Interviewer: How does a nanobody grip a surface where greasy helices lie beside a strand whose backbone needs hydrogen-bond partners? That is the problem posed by this BAAT/acyl-CoA thioester hydrolase C-terminal domain-containing protein from Sphingobacterium haloxyli.

The target sequence: MEKMFKLVKDPVFIVGCRADRVTPVARYARHYHALIEHSEYFEFDGEVGHYVMLPEASDEVKKETPEVFVDDPSVDRKSVHQKVIDLAIDFFAEHINKV

The starting nanobody, numbered sequentially: QVQLVESGGGLVQAGGSLRLSCAASGNLENIIMMGWYRQTPGSQRELVATIARPFGDFAGNTNYVDSVKGRFTISGDNAKNTVYLQMSSLKPEDTAVYYCNLVKLDFDHFIFIFYWGQGTQVTVSS

Co-folded model of the target and the binder:
């Protein structure tokens, strides 16, 4: 018996980042969205990369590991985090008794 | 994975105060938000308050349903992995089971993962 029916019925929200070079959306986020028919999906466009979802770092940590903690100048990490929070709130409002 | 334990509920007269606590334990990496929801029998759970954990600290935005603004305050203690709901000027319509909620982002798959506590009863008498 396949477990896919249970997975298809559960509420799932997937977030992708178009500029993610570590887990490219074509092989990961978009692929999972295609496999999970009832999933909801939001994709950041522009230069939002893989590491944007990590916490804001101090200036010292940014200096030490810029490839992880320094975003493209067009990206505001705090704004991306706020968008993710807003998406989670909206998703919960739609599915609160199904989780 | 993650366990959420609420406490602080009880019976209180209208106009009174209570402080709810929610202690989180387990794998607490990549938390993006915690919050409080409430539910009366026969109804959907409704949002009460959320506090953003901007991927590491409780320094993010708070949000409240209009009916509790000015009366309830959500706050967090990162060292204890605990969020609080300070409830004042309580009204009979605040009577409900209050649930703690925690939202993680699965960093490898970018999927929201949701956890709920068992709930704590708040009863506000006239």
């Amino acid at each position: 018996m396949e477990k896919m029916f249970k997975l298809v019925k559960d509420p799932v929200f997937i977030v992708g980042c178009r500029a993610d070079r570590v887990t490219p959306v074509a092989r990961y986020a978009r692929h999972y969205h295609a496999l999970i028919e009832h999933s909801e999906y939001f994709e950041f466009d522009g230069e939002v990369g893989h590491y944007v979802m990590l916490p804001e770092a101090s200036d010292e940590v940014k200096k030490e590991t810029p490839e992880v903690f320094v975003d493209d100048p067009s990206v505001d990490r705090k704004s991306v985090h706020q968008k993710v929070i807003d998406l989670a709130i909206d998703f919960f409002a739609e599915h609160i008794n199904k989780v | 994975q993650v366990q959420l334990v609420e406490s602080g509920g009880g019976l209180v007269q209208a106009g009174g105060s209570l402080r709810l606590s929610c202690a989180a334990s387990g794998n607490l990496e990549n938390i993006i938000m915690m919050g409080w929801y409430r539910q009366t029998p026969g109804s959907q759970r409704e949002l009460v308050a959320t506090i953003a954990r901007p991927f590491g600290d409780f320094a993010g935005n708070t949000n409240y349903v209009d009916s509790v603004k000015g009366r309830f305050t959500i706050s967090g203690d990162n060292a204890k992995n605990t969020v609080y709901l300070q409830m004042s000027s309580l009204k009979p319509e605040d009577t409900a089971v209050y649930y703690c909620n925690l939202v993680k982002l699965d960093f490898d798959h970018f999927i929201f993962i949701f956890y709920w506590g068992q709930g704590t009863q708040v009863t506000v008498s006239s």

Designer: Its CDR3 pairs with that strand, while CDR1, CDR2 and framework residues meet a helix. All structures and outcomes here come from computed comparisons, not measurements.

Interviewer: The first trial is A52T+F55L, in CDR2.

Designer: Binder Ala52 touches target Ile85, and Phe55 touches target Met53, Pro55 and His81. Predicted affinity falls. No reliable pose emerges to explain why, so the parent sequence stays.

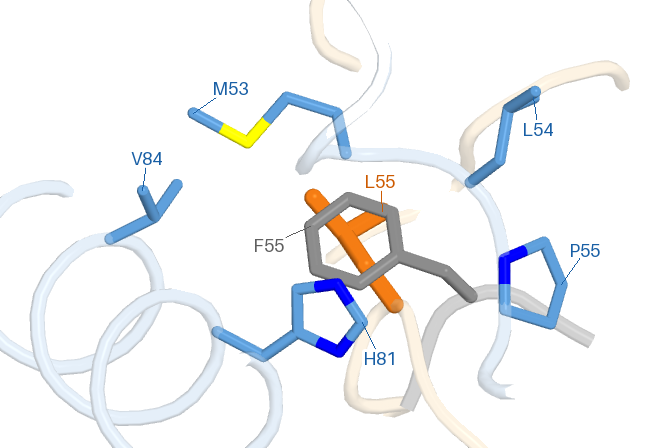
F55L near target Met53, Pro55 and His81, with the old side chain gray, the new one orange and the target blue. In every panel, a dashed line is a polar contact in that particular model; the description keeps to bonds found in a majority of the models.

Interviewer: What about F110L, in CDR3?

Designer: Phe110 bonds backbone to backbone with target Val15 and lies against Val15 and His50. Predicted affinity rises, and the mutation is kept. Leucine preserves those contacts and adds target Met53, perhaps fitting this pose more closely.

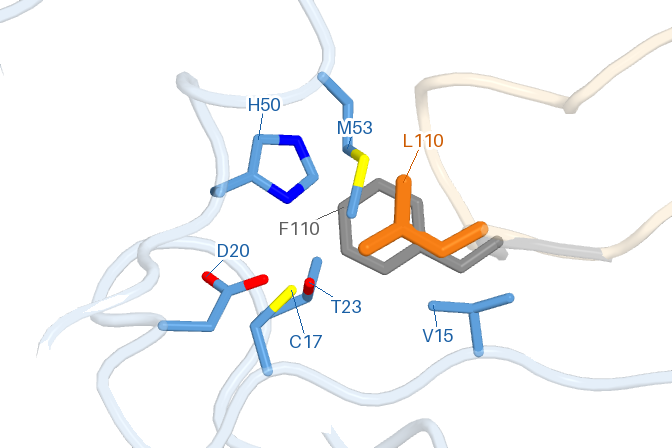
F110L beside target Val15, His50 and Met53.

Interviewer: And its neighbor, with I111R?

Designer: Ile111 rests on target Phe5 and Ile14. The variant is inferior by the score and has no dependable pose. A charge probably suits that greasy patch poorly.

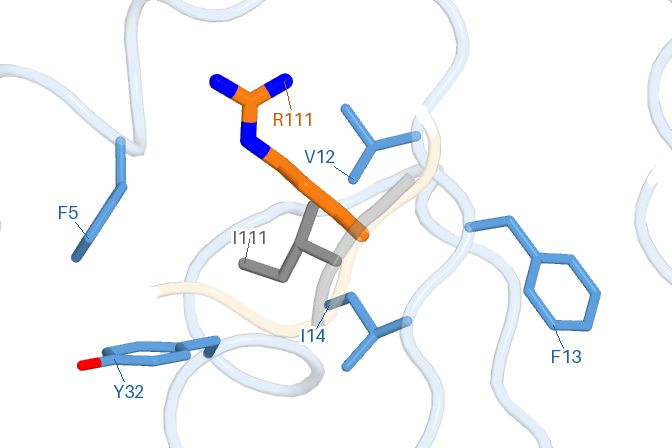
I111R near target Phe5 and Ile14.

Interviewer: What does F112L do?

Designer: Phe112 pairs with the backbone of target Phe13 and nestles among Phe13, Val15, Val84, Leu87 and Ala88. Predicted affinity rises, so Leu112 joins the parent sequence. It retains the backbone bond but touches only Phe13 and Ala88; a smaller side chain may sit more easily between strand and helix.

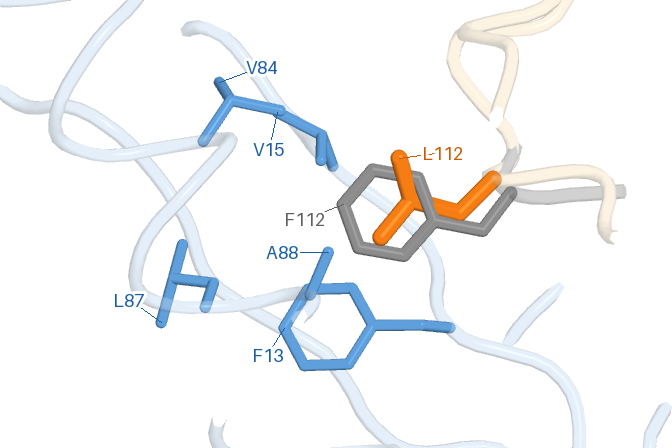
F112L among target Phe13, Val15, Val84, Leu87 and Ala88.

Interviewer: Next is N30R+F55W.

Designer: Asn30, in CDR1, grazes target Met53, Leu54 and Pro55, while Phe55 contacts target Met53, Pro55, His81 and Val84. The pair is inferior by the score. Arginine finds no steady partner; tryptophan bonds to the target's Met53 backbone and gains Leu54 but loses Val84. Either could be responsible.

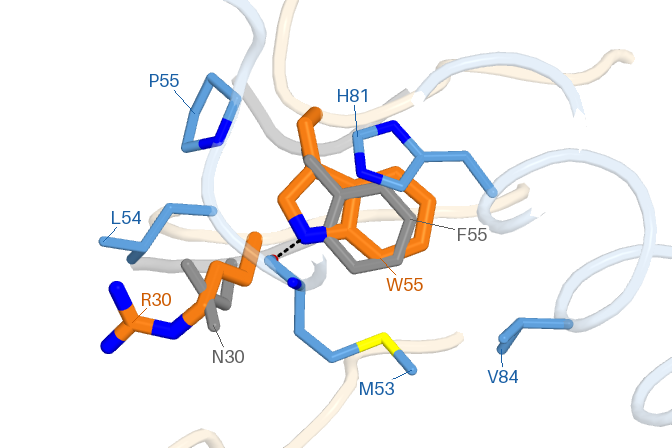
N30R+F55W, with target Met53, Leu54, Pro55 and His81.

Interviewer: What if L110F restores the ring?

Designer: Leu110 touches target Val15, His50 and Met53. Predicted affinity falls. The ring turns toward target Thr23, Tyr28 and Tyr32, and binder Phe107 loses its hold on target His50 and Tyr51, which may be the cost.

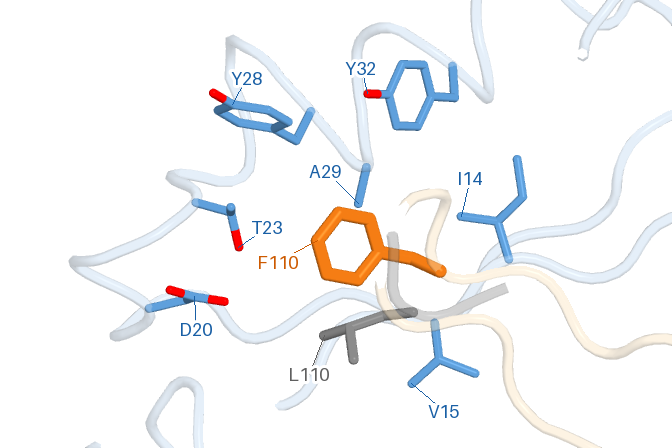
L110F near target Thr23, Tyr28 and Tyr32.

Interviewer: And F107Y+D108Y+L110F?

Designer: Phe107 hydrogen-bonds to target His50 through backbone and touches His50, Tyr51 and Leu54. Asp108 brushes target Thr23 and His50, and Leu110 sits as before. Predicted affinity falls sharply. Tyr107 keeps only Leu54, Tyr108 has no stable contact, and Phe110 meets target Val15, Cys17 and His50. The loop seems less well anchored.

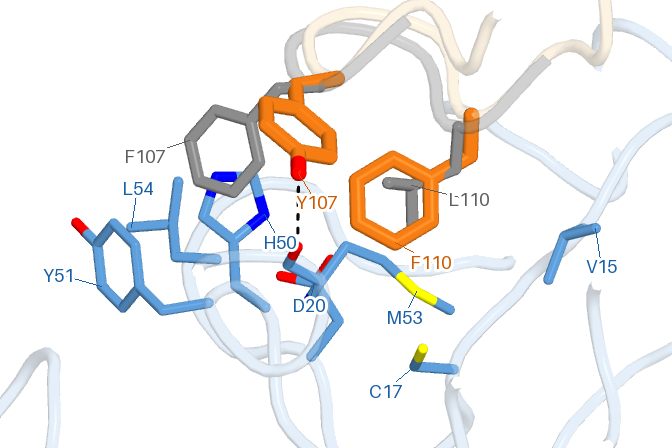
F107Y and L110F, with target Val15, Cys17, His50 and Leu54.

Interviewer: How does F55I+H109L fare?

Designer: Phe55 spans target Met53, Pro55, His81 and Val84; His109, in CDR3, touches target Met1 and Tyr32. This is far inferior by the score. Ile55 retains just His81 and Leu109 just Tyr32, while binder Phe107 and Leu110 also lose contacts, suggesting a wider loosening.

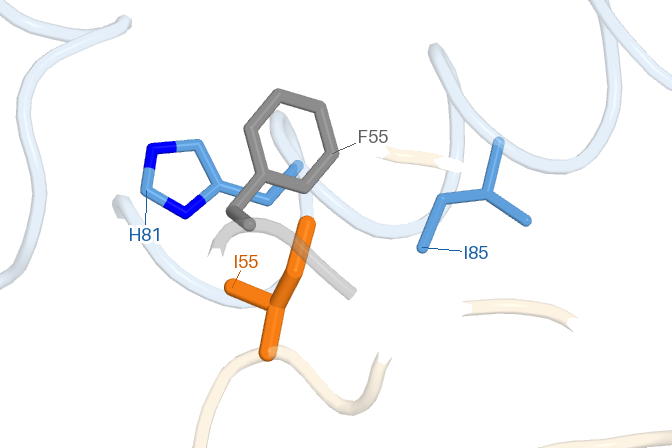
F55I near target His81 and Ile85, with the old binder laid onto the new pose.

Interviewer: Now D57P+F107Y+L110F.

Designer: Asp57, in CDR2, has no lasting contact; Phe107 and Leu110 both lean on target His50. Predicted affinity rises, and all three are carried forward. The pose shifts: Tyr107 bonds to the backbone of target His50 and Met53, Phe110 settles against Thr23, Tyr28, Ala29 and Tyr32, and binder Arg53 bonds to target Met53 and His81. Pro57 only skims target Glu56 but may stiffen its loop. The same CDR3 pair loses alongside D108Y, so context evidently matters.

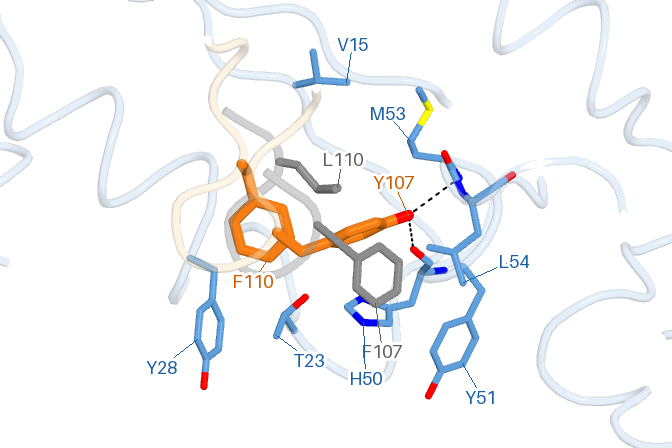
F107Y and L110F, with target Thr23, Tyr28, His50 and Met53.

Interviewer: What follows from I32L+F110Y?

Designer: Ile32, in CDR1, rests on target Val84 and Ile85, and Phe110 occupies the patch around target Tyr28. Predicted affinity falls steeply. Leu32 makes only glancing contact, and Tyr110 leaves that patch, hydrogen-bonding to target Thr23 and His50. Those bonds apparently cannot repay the lost packing.

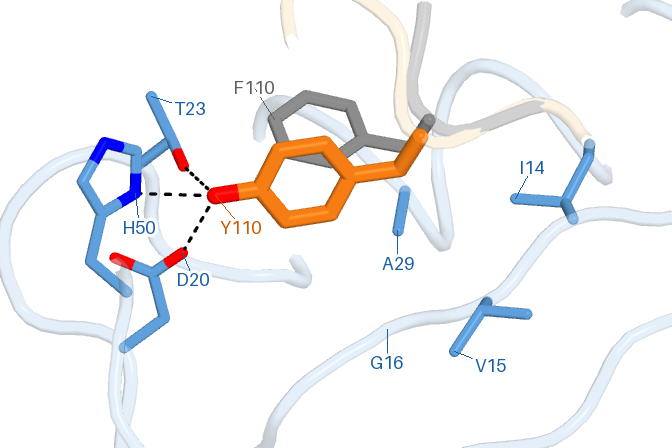
F110Y beside target Thr23 and His50.

Interviewer: And R53H+H109Y?

Designer: Binder Arg53 bonds to target His81 and the Met53 backbone; His109 now just brushes target Met1, Ile14 and Tyr32. The pair is superior by the score and is retained. His53 keeps those bonds and adds target Leu54 and Pro55, while Tyr109 lies against target Met1, Phe5 and Tyr32. Closer ring packing may help at either site.

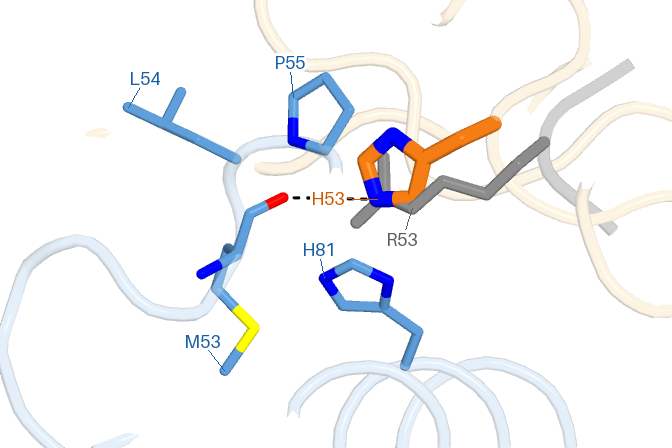
R53H among target Met53, Leu54, Pro55 and His81.

Interviewer: What about L105Y?

Designer: Leu105, in CDR3, touches target Met53. Predicted affinity rises, and the parent sequence takes the mutation. Tyrosine keeps Met53, reaches target Val15 and bonds to its backbone, plausibly satisfying a polar group amid greasy surroundings.

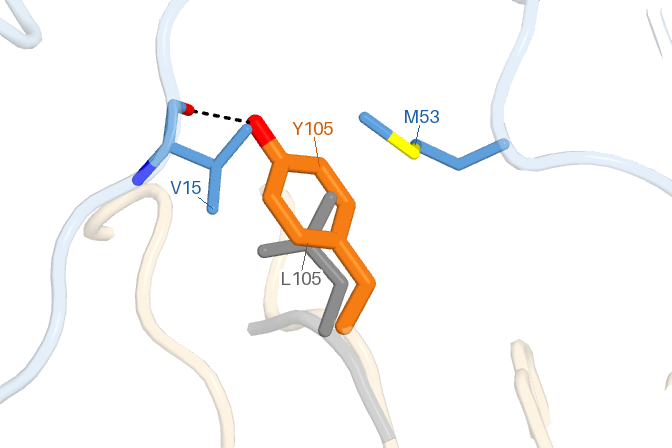
L105Y beside target Val15 and Met53.

Interviewer: Then F58Y, in CDR2?

Designer: Phe58 lies along target Glu56, Ala57 and Ser58. Predicted affinity is essentially unchanged, so phenylalanine stays. Tyrosine makes the same contacts, with no evident use for its hydroxyl.

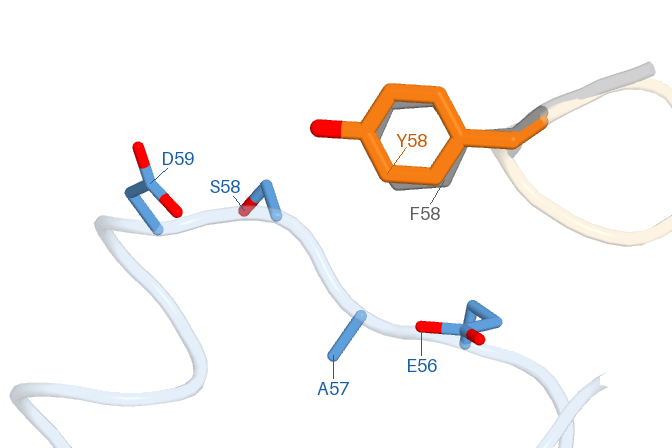
F58Y along target Glu56, Ala57 and Ser58.

Interviewer: And Y109R?

Designer: Tyr109 covers target Met1, Phe5 and Tyr32. The variant is about level by the score and is not adopted. Arginine merely grazes Tyr32, so the ring's contacts seem dispensable.

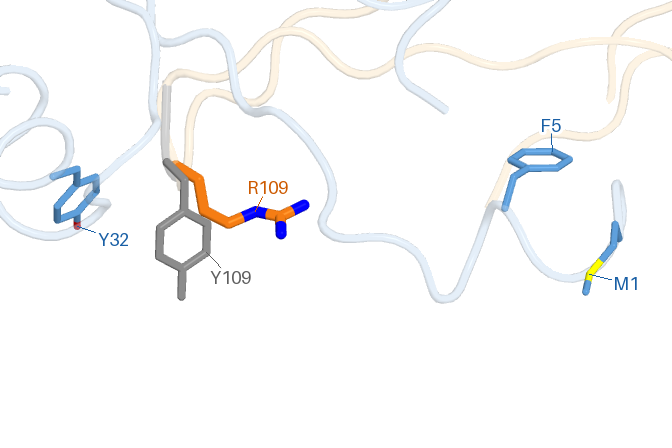
Y109R near target Met1, Phe5 and Tyr32.

Interviewer: What happens with N30G+Y105L+Y109D?

Designer: Asn30 skims target Leu54, Tyr105 bonds to target Val15, and Tyr109 sits as before. Predicted affinity falls. Gly30 has no steady contact, Asp109 loses target Met1, and both Leu105 and binder Tyr107 lack the earlier bonds to target backbone. Losing Tyr105 probably contributes, given its benefit alone.

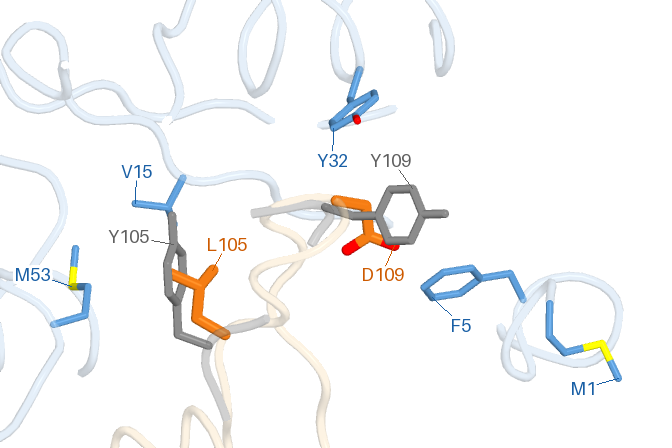
Y105L and Y109D, with target Phe5, Val15, Tyr32 and Met53.

Interviewer: And Y107L+D108F+F110I?

Designer: Tyr107 bonds to target His50 and Met53, Asp108 brushes target Tyr32, and Phe110 fills its patch. The result is far inferior by the score. Leu107 loses those bonds, Phe108 finds no regular partner, and Ile110 misses Tyr32. Binder His53 also releases the target backbone, so the damage probably spreads.

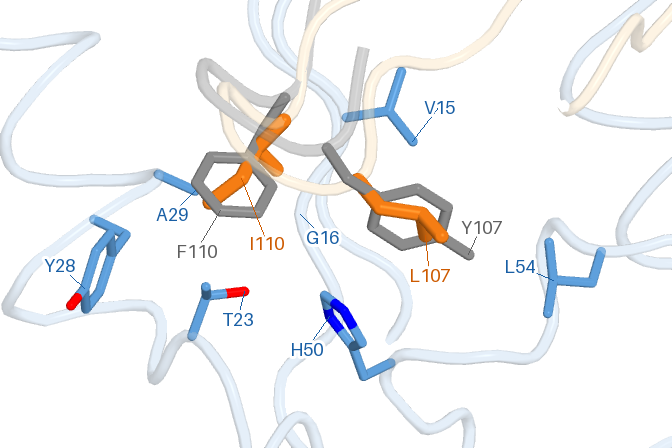
Y107L and F110I, with target Thr23, Tyr28, His50 and Leu54.

Interviewer: How about A52W+L112F?

Designer: Ala52 grazes target Ile85; Leu112 now contacts target Phe13, Val15, Val84 and Ala88. Predicted affinity falls a long way. Trp52 bonds to target His81 and reaches Val84 and Ile85, but binder Ile32 loses target Met53 and Val84, and Phe112 loses Ala88. Crowding along the helix is a plausible cause.

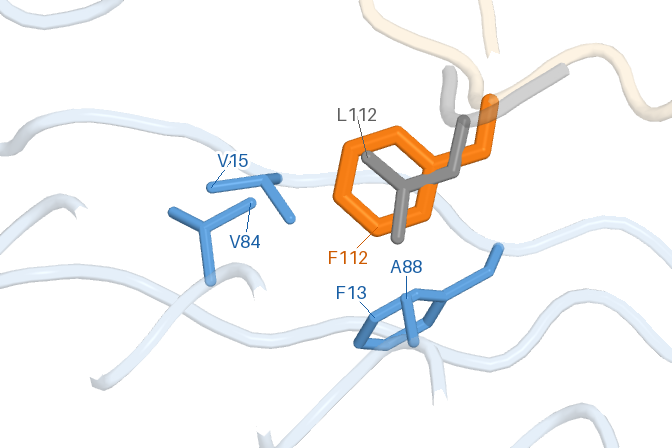
L112F among target Phe13, Val15, Val84 and Ala88.

Interviewer: Which design is best overall?

Designer: The one carrying R53H+D57P+L105Y+F107Y+H109Y+F112L, with Phe110 restored. It is far superior to the start by the score, and its interface is confidently predicted.

Its sequence: QVQLVESGGGLVQAGGSLRLSCAASGNLENIIMMGWYRQTPGSQRELVATIAHPFGPFAGNTNYVDSVKGRFTISGDNAKNTVYLQMSSLKPEDTAVYYCNLVKYDYDYFILIFYWGQGTQVTVSS

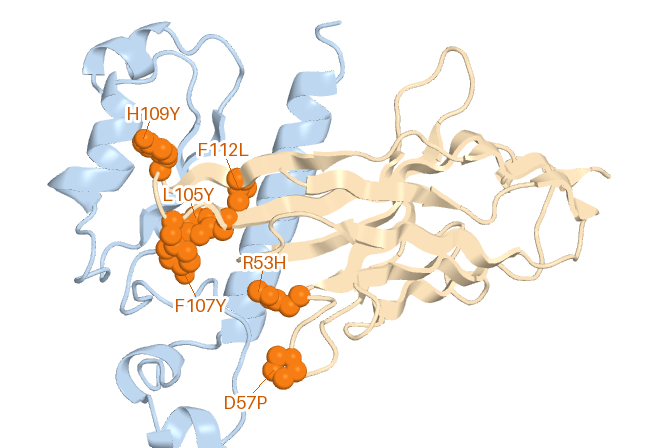
The final complex, with the target pale blue, the binder pale orange and side chains differing from the start as orange spheres.

Interviewer: So what does this target want?

Designer: The predictions favor backbone pairing from binder positions 110 and 112 to target Val15 and Phe13, with leucine at 112, isoleucine at 111 and, in the final pose, phenylalanine at 110. They favor tyrosine at 105 for bonding to the target backbone. Tyr107 and His53 make similar bonds, though neither is tested alone. Binder Ile32, Met33, Phe114 and Trp116 cover the helix running from target Val84 to Phe92, while positions 58 and 109 tolerate some change.

They disfavor arginine at 111. With less certainty, since these mutations come in combinations, they argue against extra bulk at 52, aromatics at 108, tyrosine at 110 and replacing Phe55.